# Side-chain replacements in a minibinder against an Alphaproteobacteria nuclease

The target was a nuclease from Alphaproteobacteria.

Target sequence: MNLALALLAALSLTVTDGDTVRLGDERIRLIGVDTPEVRRPKCKAEKMLGDRATIYVKARLATAKDVQINRDGVDRYGRTLAHVVLDGEDLGKALIDAGLGMEYYGGRRGWKWC

Starting binder: DEEDDDDEDYEDALEELDSFLDEVFDGGEAFLSNSKNRKKLKEIIKKFRRRARAASSSDDDDDDSAYADSKYARDLIRILESLLARL

Folding the sequences together gives this model.
């Protein structure tokens, strides 16, 4: 039995890119991670890496048995800031460990995807 | 340049997986219980296995891109096989 899949379908969850998921009309920005942009990438390399991060997140969400969303604030763009925890593992940390994102808590980025 | 031809098959597999996972989100457990859909997932995994093996066979040990591709494929295979095993 996979309760997480039923919950995800019922909540109309979509993955916008590797660090942003959409739950109905709520846009959730993952705390602690930055992933490459997929909607307006600056280069092909950024698009490719961003697509990979997006697919990874989709795969992790599809297989998770337990999904917790720990909301902690709203950014200036109206996105909910949250930790998404999959079976006890923080998704942002999982992305970093997989090489698909960089640790990020706001401010100036010290990396480029291009 | 010839790696781009192999990458084209792998990129097709990534697009197939992306679409497949969206269908999983839409259909939930019923979608995954369908034998045709499970067979499709197995086919996608097979394509990632071929990519992981090809990168492992490269004589270019300094190619960080090939290692990263192999790691990504192995991580995905592990996740997707876990998905298959749940039913």
């Amino acid at each position: 039995m996979n309760l997480a899949l039923a919950l995800l379908a019922a909540l109309s969850l979509t993955v916008t890119d590797g660090d942003t998921v959409r739950l109905g009309d709520e846009r959730i920005r993952l705390i602690g991670v930055d992933t490459p942009e997929v909607r307006r990438p600056k280069c092909k390399a950024e698009k490719m890496l961003g697509d990979r991060a997006t697919i990874y997140v989709k795969a992790r969400l599809a297989t998770a048995k337990d999904v917790q969303i720990n909301r902690d604030g709203v950014d200036r763009y109206g996105r909910t800031l949250a930790h998404v925890v999959l079976d006890g593992e923080d998704l942002g940390k999982a992305l970093i460990d997989a090489g698909l994102g960089m640790e990020y808590y706001g401010g100036r980025r010290g990396w480029k995807w291009c | 340049d010839e790696e781009d031809d192999d990458d084209e098959d792998y990129e097709d597999a990534l697009e197939e997986l992306d679409s497949f996972l969206d269908e999983v989100f839409d259909g939930g457990e019923a979608f995954l219980s369908n034998s045709k859909n499970r067979k499709k997932l197995k086919e996608i995994i097979k394509k990632f296995r071929r990519r992981a093996r090809a990168a492992s066979s490269s004589d270019d040990d300094d190619d960080d891109s090939a290692y990263a591709d192999s790691k990504y494929a192995r991580d995905l295979i592990r996740i997707l096989e876990s998905l298959l095993a749940r039913l």

All structures and binding outcomes here were predicted by computer, and none was measured.

## Step 1: L to S at position 17 and F to N at position 25

This pair of replacements matched the starting design in predicted binding. The binder's L17 had packed on target I55, which the smaller S17 only grazed. N25 gave up the ring's packing on target L8, K58 and L61, but kept A62 and hydrogen-bonded to the backbone of K58 and A62. Those bonds, with new packing by binder D22, L76 and L83, may have offset the losses. The starting sequence remained the working design.

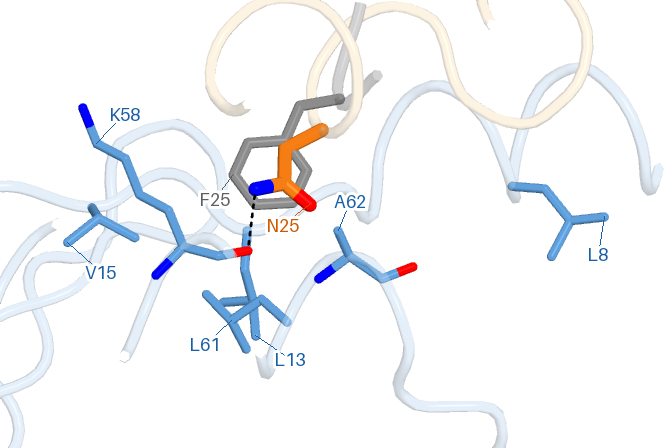
F to N at position 25, with the old side chain gray, the new one orange and target residues, including L8, K58, L61 and A62, blue. The close-ups each come from a single predicted structure, whose polar contacts are dashed; the text follows the consensus of the predictions, so the two can differ.

## Step 2: Y to F at position 10 and D to I at position 75

Versus the working design, this variant was predicted to bind better. The binder's D75 had hardly reached target A98, whereas I75 packed on both A98 and Y56. Position 10 only brushed target R52 with either ring, and binder R86 moved clear of the like-charged target K65. A hydrocarbon plausibly suited the methyl group and aromatic ring opposite position 75 better than a carboxylate, though neither replacement was tested alone. Both were carried forward.

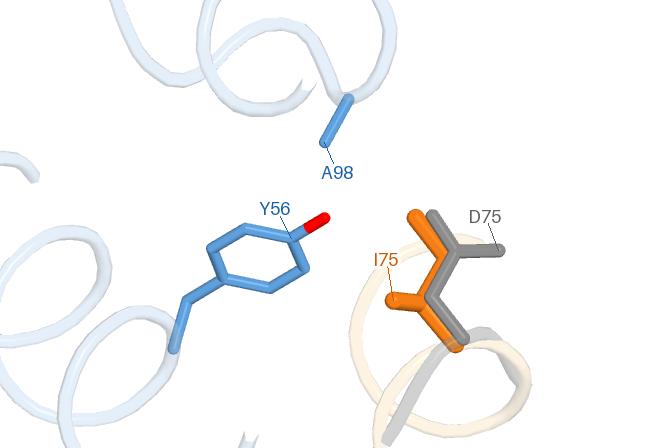
D to I at position 75, beside target Y56 and A98.

## Step 3: D to Y at position 18

All told, the Y18 variant bound about as well as the working design in the model. The binder's D18 had packed on target I55 and formed a salt bridge with K58. Tyrosine packed on both, so contact along the lysine's hydrocarbon stem may have made up for the lost charge pair. D18 stayed.

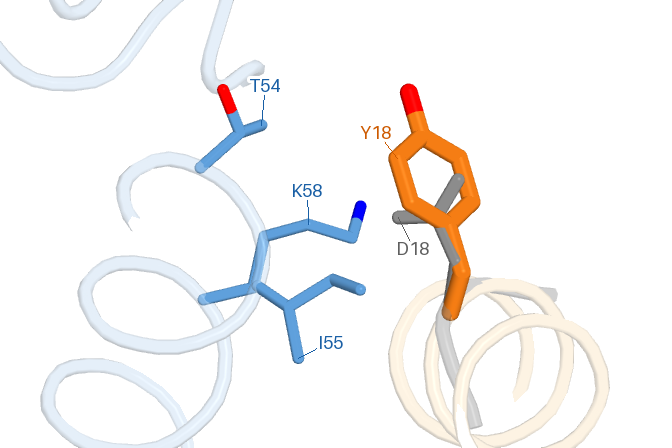
D to Y at position 18, near target T54, I55 and K58.

## Step 4: D to N at position 22 and L to R at position 76

These replacements fell far below the working design in predicted binding and were dropped. No reliable complex emerged, leaving only the old contacts to reason from. Binder D22 had formed a salt bridge with target K58, and L76 had sat just within reach of target Y56 and A59. Forcing a long, charged arginine into that nonpolar spot was a plausible cause, but its effect could not be separated from neutralizing position 22.

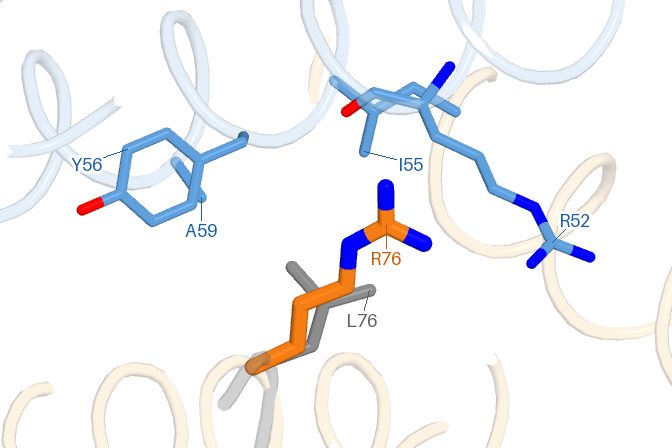
L to R at position 76, overlaid on the earlier design's pose, with target R52, I55, Y56 and A59.

## Step 5: L to K at position 21

Compared with the working design, the K21 variant was predicted to bind worse. Leucine had rested on target K58 and A59, while lysine kept only K58, a residue of its own charge. Binder L14 and L17 also lost target I55, and binder D18 lost its salt bridge. New contacts, including a bridge from binder D26 to target K58, apparently did not repay this disturbance along helix 1. L21 was retained.

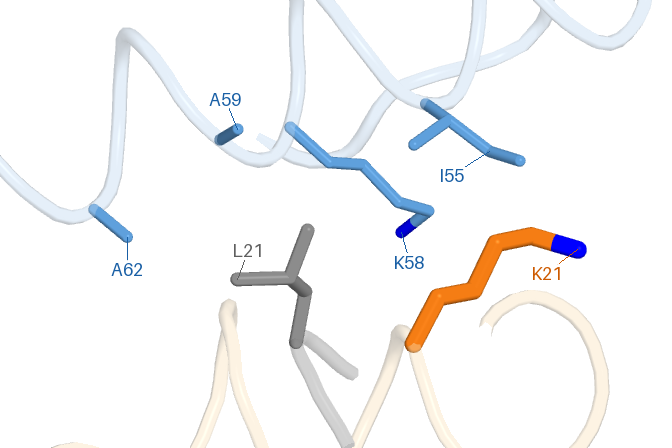
L to K at position 21, among target I55, K58, A59 and A62.

## Step 6: D to R at position 18 and F to Y at position 25

Overall, the R18 and Y25 variant showed about the same computed binding as the working design. R18 still packed on target I55, but its salt bridge went to target D51 instead of K58, suggesting that either charge could find a partner here. Y25 lost packing on target L61 and A62, while staying on K58 and hydrogen-bonding to its backbone. Neither replacement was kept.

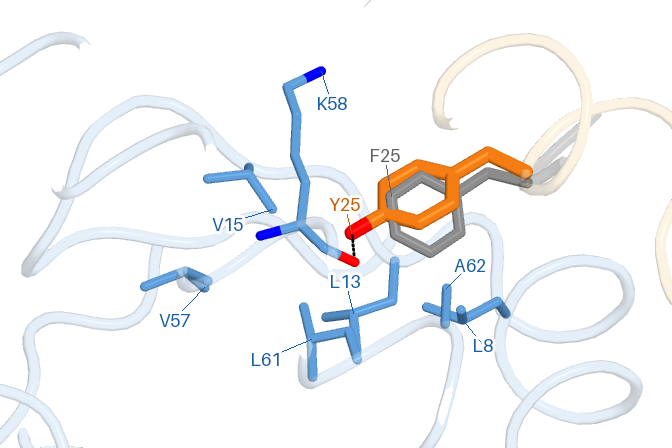
F to Y at position 25, with target residues including K58, L61 and A62.

## Step 7: L to M at position 17 and D to E at position 22

This pair underperformed the working design in the prediction and was set aside. M17 only skimmed target I55, where leucine had packed, and E22 preserved the salt bridge to target K58. Two more flexible side chains may have cost more to hold in place. The weaker I55 contact was an incomplete explanation, since it had also occurred in step 1 without a net penalty.

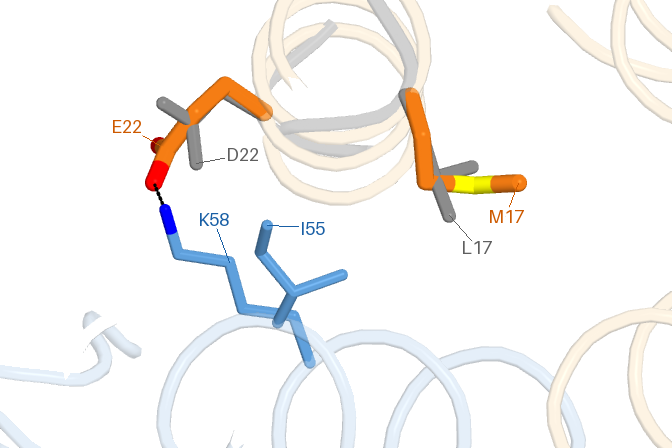
L to M at position 17 and D to E at position 22, beside target I55 and K58.

## Step 8: Y to D at position 72 and L to R at position 76

Against the working design, this variant was predicted to bind far worse, and it was discarded. It could not be placed on the target with confidence. Binder Y72 had packed on target R52 and L100 and hydrogen-bonded to the R52 backbone, a reach that aspartate lacked. Sharing R76 with step 4 strengthened the suspicion against a charge beside target Y56 and A59, although arginine was never tried there alone.

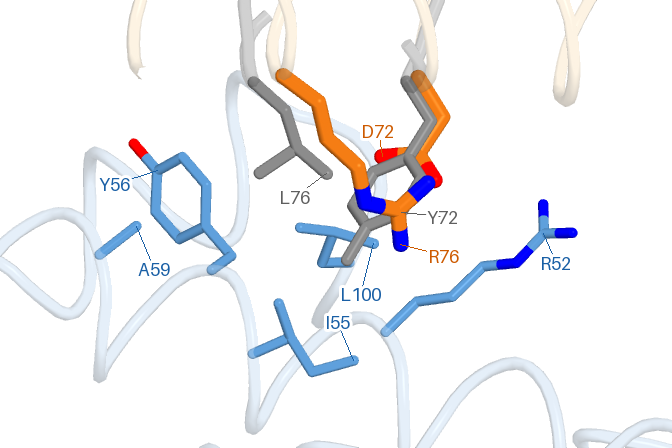
Y to D at position 72 and L to R at position 76, overlaid on the earlier design's pose, with target residues including R52, Y56, A59 and L100.

## Step 9: Y to L at position 72 and L to E at position 83

On balance, these replacements left modelled binding about where it was. L72 kept the packing on target R52 but lost L100 and the backbone hydrogen bond, while E83 lay against target T63 as leucine had. Among other shifts, binder K71 gained a hydrogen bond to the backbone of target D97, and binder I79 lost target A59. The tyrosine's extra contacts thus seemed dispensable in this setting. The working design was unchanged.

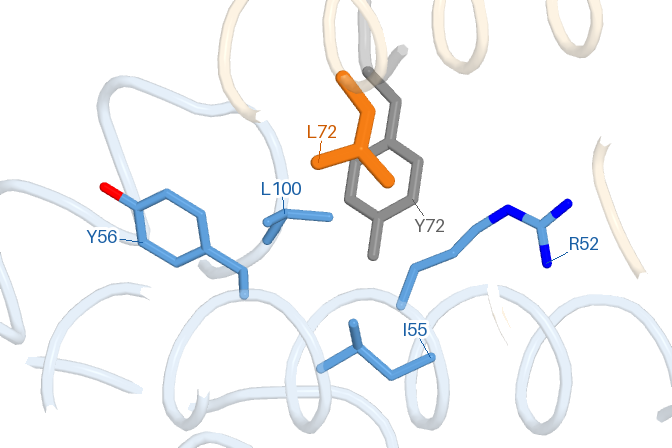
Y to L at position 72, near target R52, I55, Y56 and L100.

## Step 10: L to Y at position 14

Tyrosine at position 14 trailed the working design in predicted binding. The binder's L14 had packed on target I55, whereas Y14 made only glancing contact with I55 and R52. The larger, rigid ring probably fitted this space poorly, and leucine stayed.

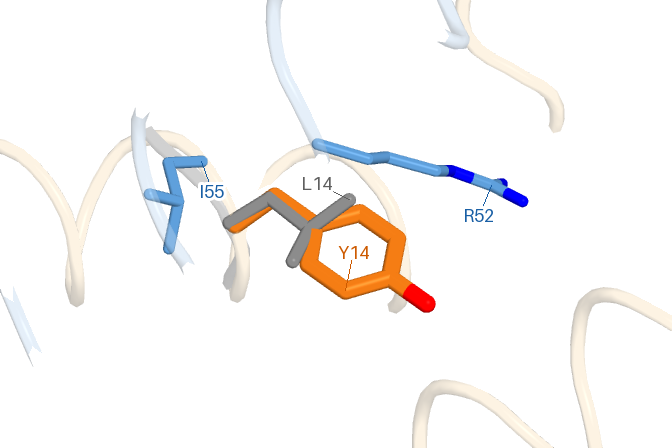
L to Y at position 14, beside target R52 and I55.

## Step 11: A to I at position 52

Relative to the working design, the I52 variant was predicted to bind better. This binder position, in helix 3, had no lasting target contact with either side chain. Elsewhere, target I55 gained packing from binder L76 and lost it from L14. The bulkier isoleucine may have adjusted how the binder's helices sat together, but the contacts did not establish a cause. I52 joined the working design.

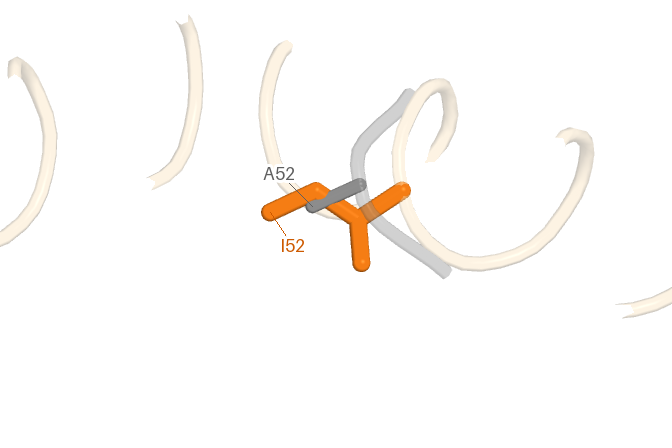
A to I at binder position 52, with no target residue near enough to show.

## Step 12: D to E at position 4

In sum, the E4 variant was expected to bind much like the new working design. Neither acid, near the start of helix 1, engaged the target steadily. Binder V24 picked up packing on target L5 without evident benefit, and the replacement was not kept.

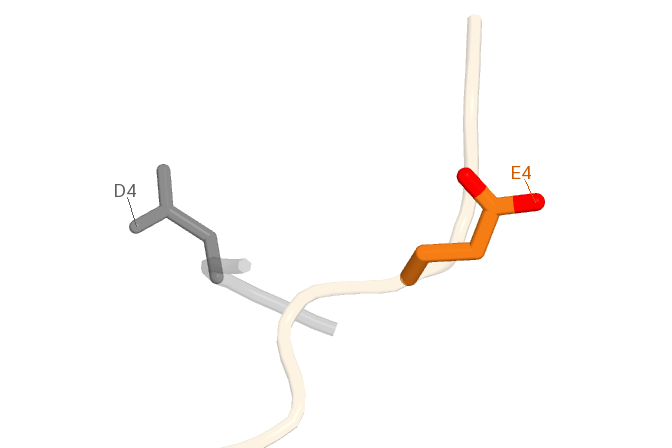
D to E at position 4, with the old binder overlaid on the new pose and no target residue in range.

## Step 13: D to E at position 12

Glutamate at position 12 came out level with the working design in the prediction. It preserved the charge and added one methylene at a helix 1 site that held no stable target contact before or after. D12 remained.

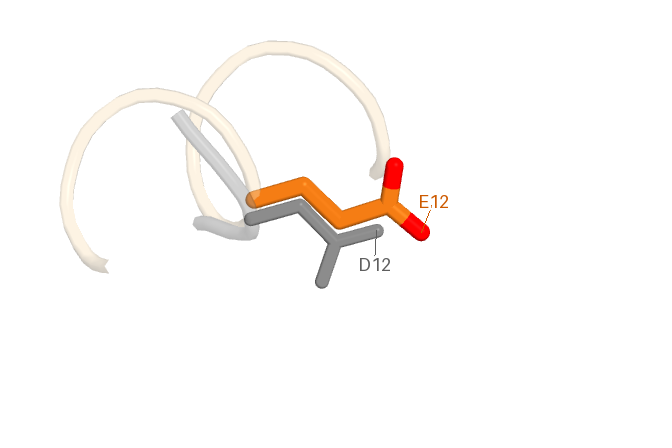
D to E at position 12, with no target residue close enough to draw.

## Step 14: L to E at position 21

Versus the working design, the E21 variant was predicted to bind far worse and was rejected. It yielded no trustworthy bound arrangement. Binder L21 had packed on target K58 and A59, and the nearby positive charge evidently did not rescue an acid. With lysine also unfavorable in step 5, the likely lesson was that this site needed a nonpolar side chain, because burying either charge means stripping away its water.

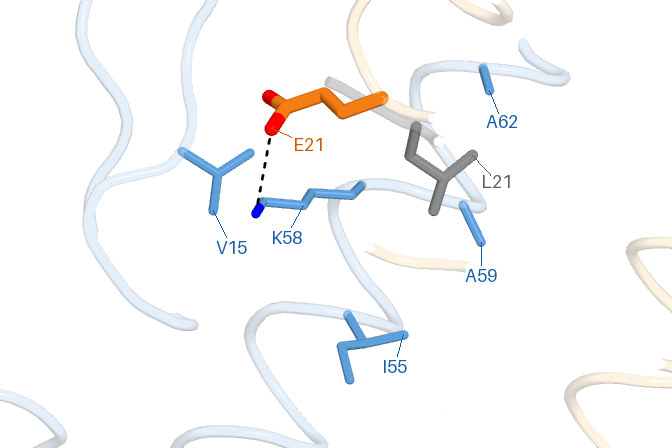
L to E at position 21, with target residues including I55, K58, A59 and A62.

## Step 15: A to L at position 66 and Y to Q at position 67

Taken together, these replacements made no real difference to computed binding. Both sat in helix 4, which supplied much of the interface, yet neither position touched the target consistently in either form. Binder D18 added packing on target K58, and the pair was not carried forward.

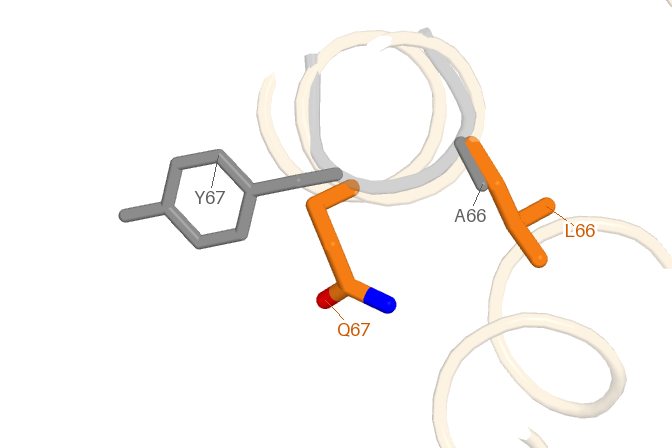
A to L at position 66 and Y to Q at position 67, with no target residue near enough to appear.

## Step 16: L to F at position 17

Phenylalanine at position 17 matched the working design in predicted binding. The ring kept target I55 and also reached A59, and binder V24 gained target L5. However, binder L76 lost its packing on target I55, so the extra bulk may simply have redistributed contact. L17 stayed.

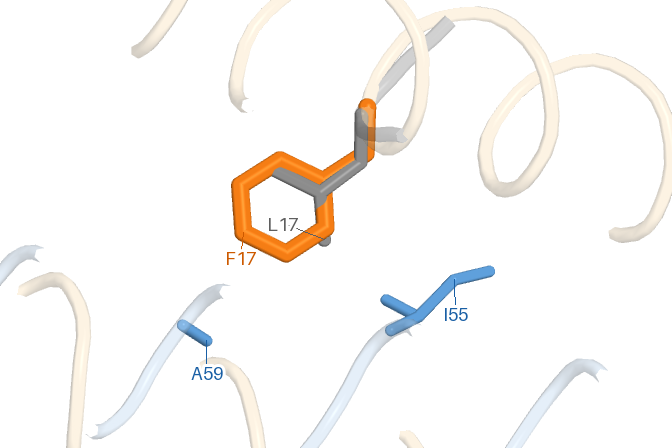
L to F at position 17, next to target I55 and A59.

## Step 17: E to Y at position 11

Next to the working design, the Y11 variant was modelled to bind about equally well. The salt bridge from binder E11 to target R52 gave way to a marginal touch. Binder L14 regained target I55 and binder V24 met target L5, while binder F25 lost target L8. Either the bridge contributed little or these shifts covered its loss. E11 was retained.

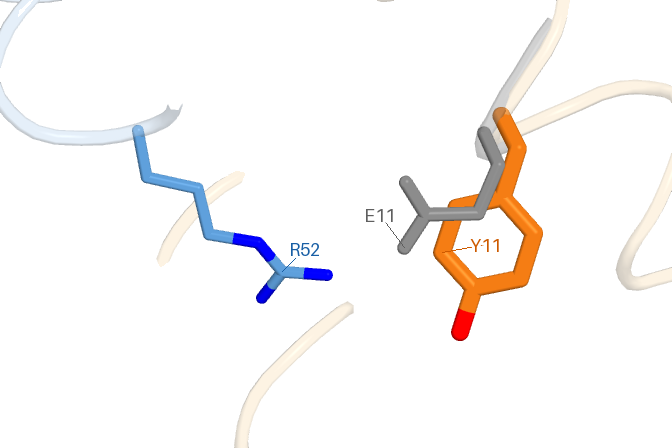
E to Y at position 11, beside target R52.

## Step 18: E to F at position 29

All told, the F29 variant bound about as well as the working design in the model. In helix 2, binder E29 had packed on target N2 and L5, and phenylalanine kept only N2. Added hydrophobicity seemed to offer nothing near the start of the target chain, and it was not adopted.

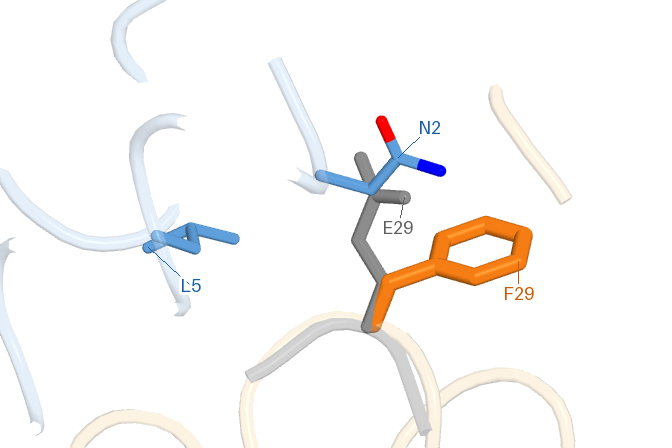
E to F at position 29, near target N2 and L5.

## Step 19: L to M at position 83

Methionine at position 83 roughly tied with the working design in predicted binding. It kept leucine's packing on target T63 and extended to A62, but was not retained. Along with glutamate in step 9, this suggested a tolerant site where several side chains could cover T63.

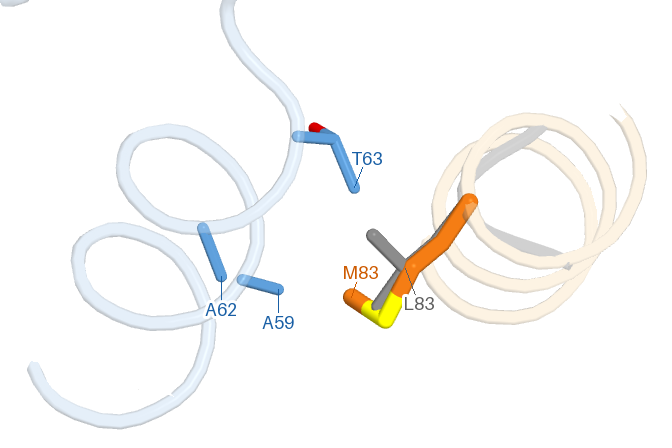
L to M at position 83, with target A59, A62 and T63.

## The resulting design and what the predictions favored

The best design came from step 11 and carried Y to F at position 10, A to I at position 52 and D to I at position 75. It was predicted to bind better than the start, with a confidently modelled interface.

Final binder: DEEDDDDEDFEDALEELDSFLDEVFDGGEAFLSNSKNRKKLKEIIKKFRRRIRAASSSDDDDDDSAYADSKYARILIRILESLLARL

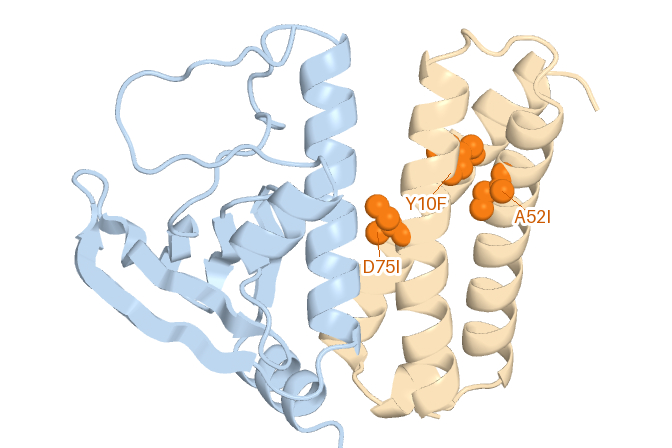
The whole final complex, with the target pale blue, the binder pale orange and side chains that differ from the start as orange spheres.

The predictions favored a nonpolar face, built from binder helices 1 and 4, laid along the target helix spanning R52 to T63. Leucine at binder position 21, against target K58 and A59, had the clearest support. Around it, binder L17 and L76 covered target I55, binder F25 reached target L8, L13, L61 and A62, and the unvaried binder I79 lay across target Y56, A59, R60 and T63. The gains came from binder I75 on target Y56 and A98, introduced together with F10, and from binder I52 away from the interface.

Polar contacts flanked this face, with binder D18 and D22 pairing with target K58, and binder E11 and D69 with target R52. Binder positions 11 and 18 accepted other chemistry without gain, as did 29 and 83, and so did 25 and 72 within paired replacements.

The predictions argued against either charge at binder position 21 and against tyrosine at 14. On the evidence of pairs alone, they also disfavored arginine at 76, tested with N22 or D72, and the combination of M17 with E22.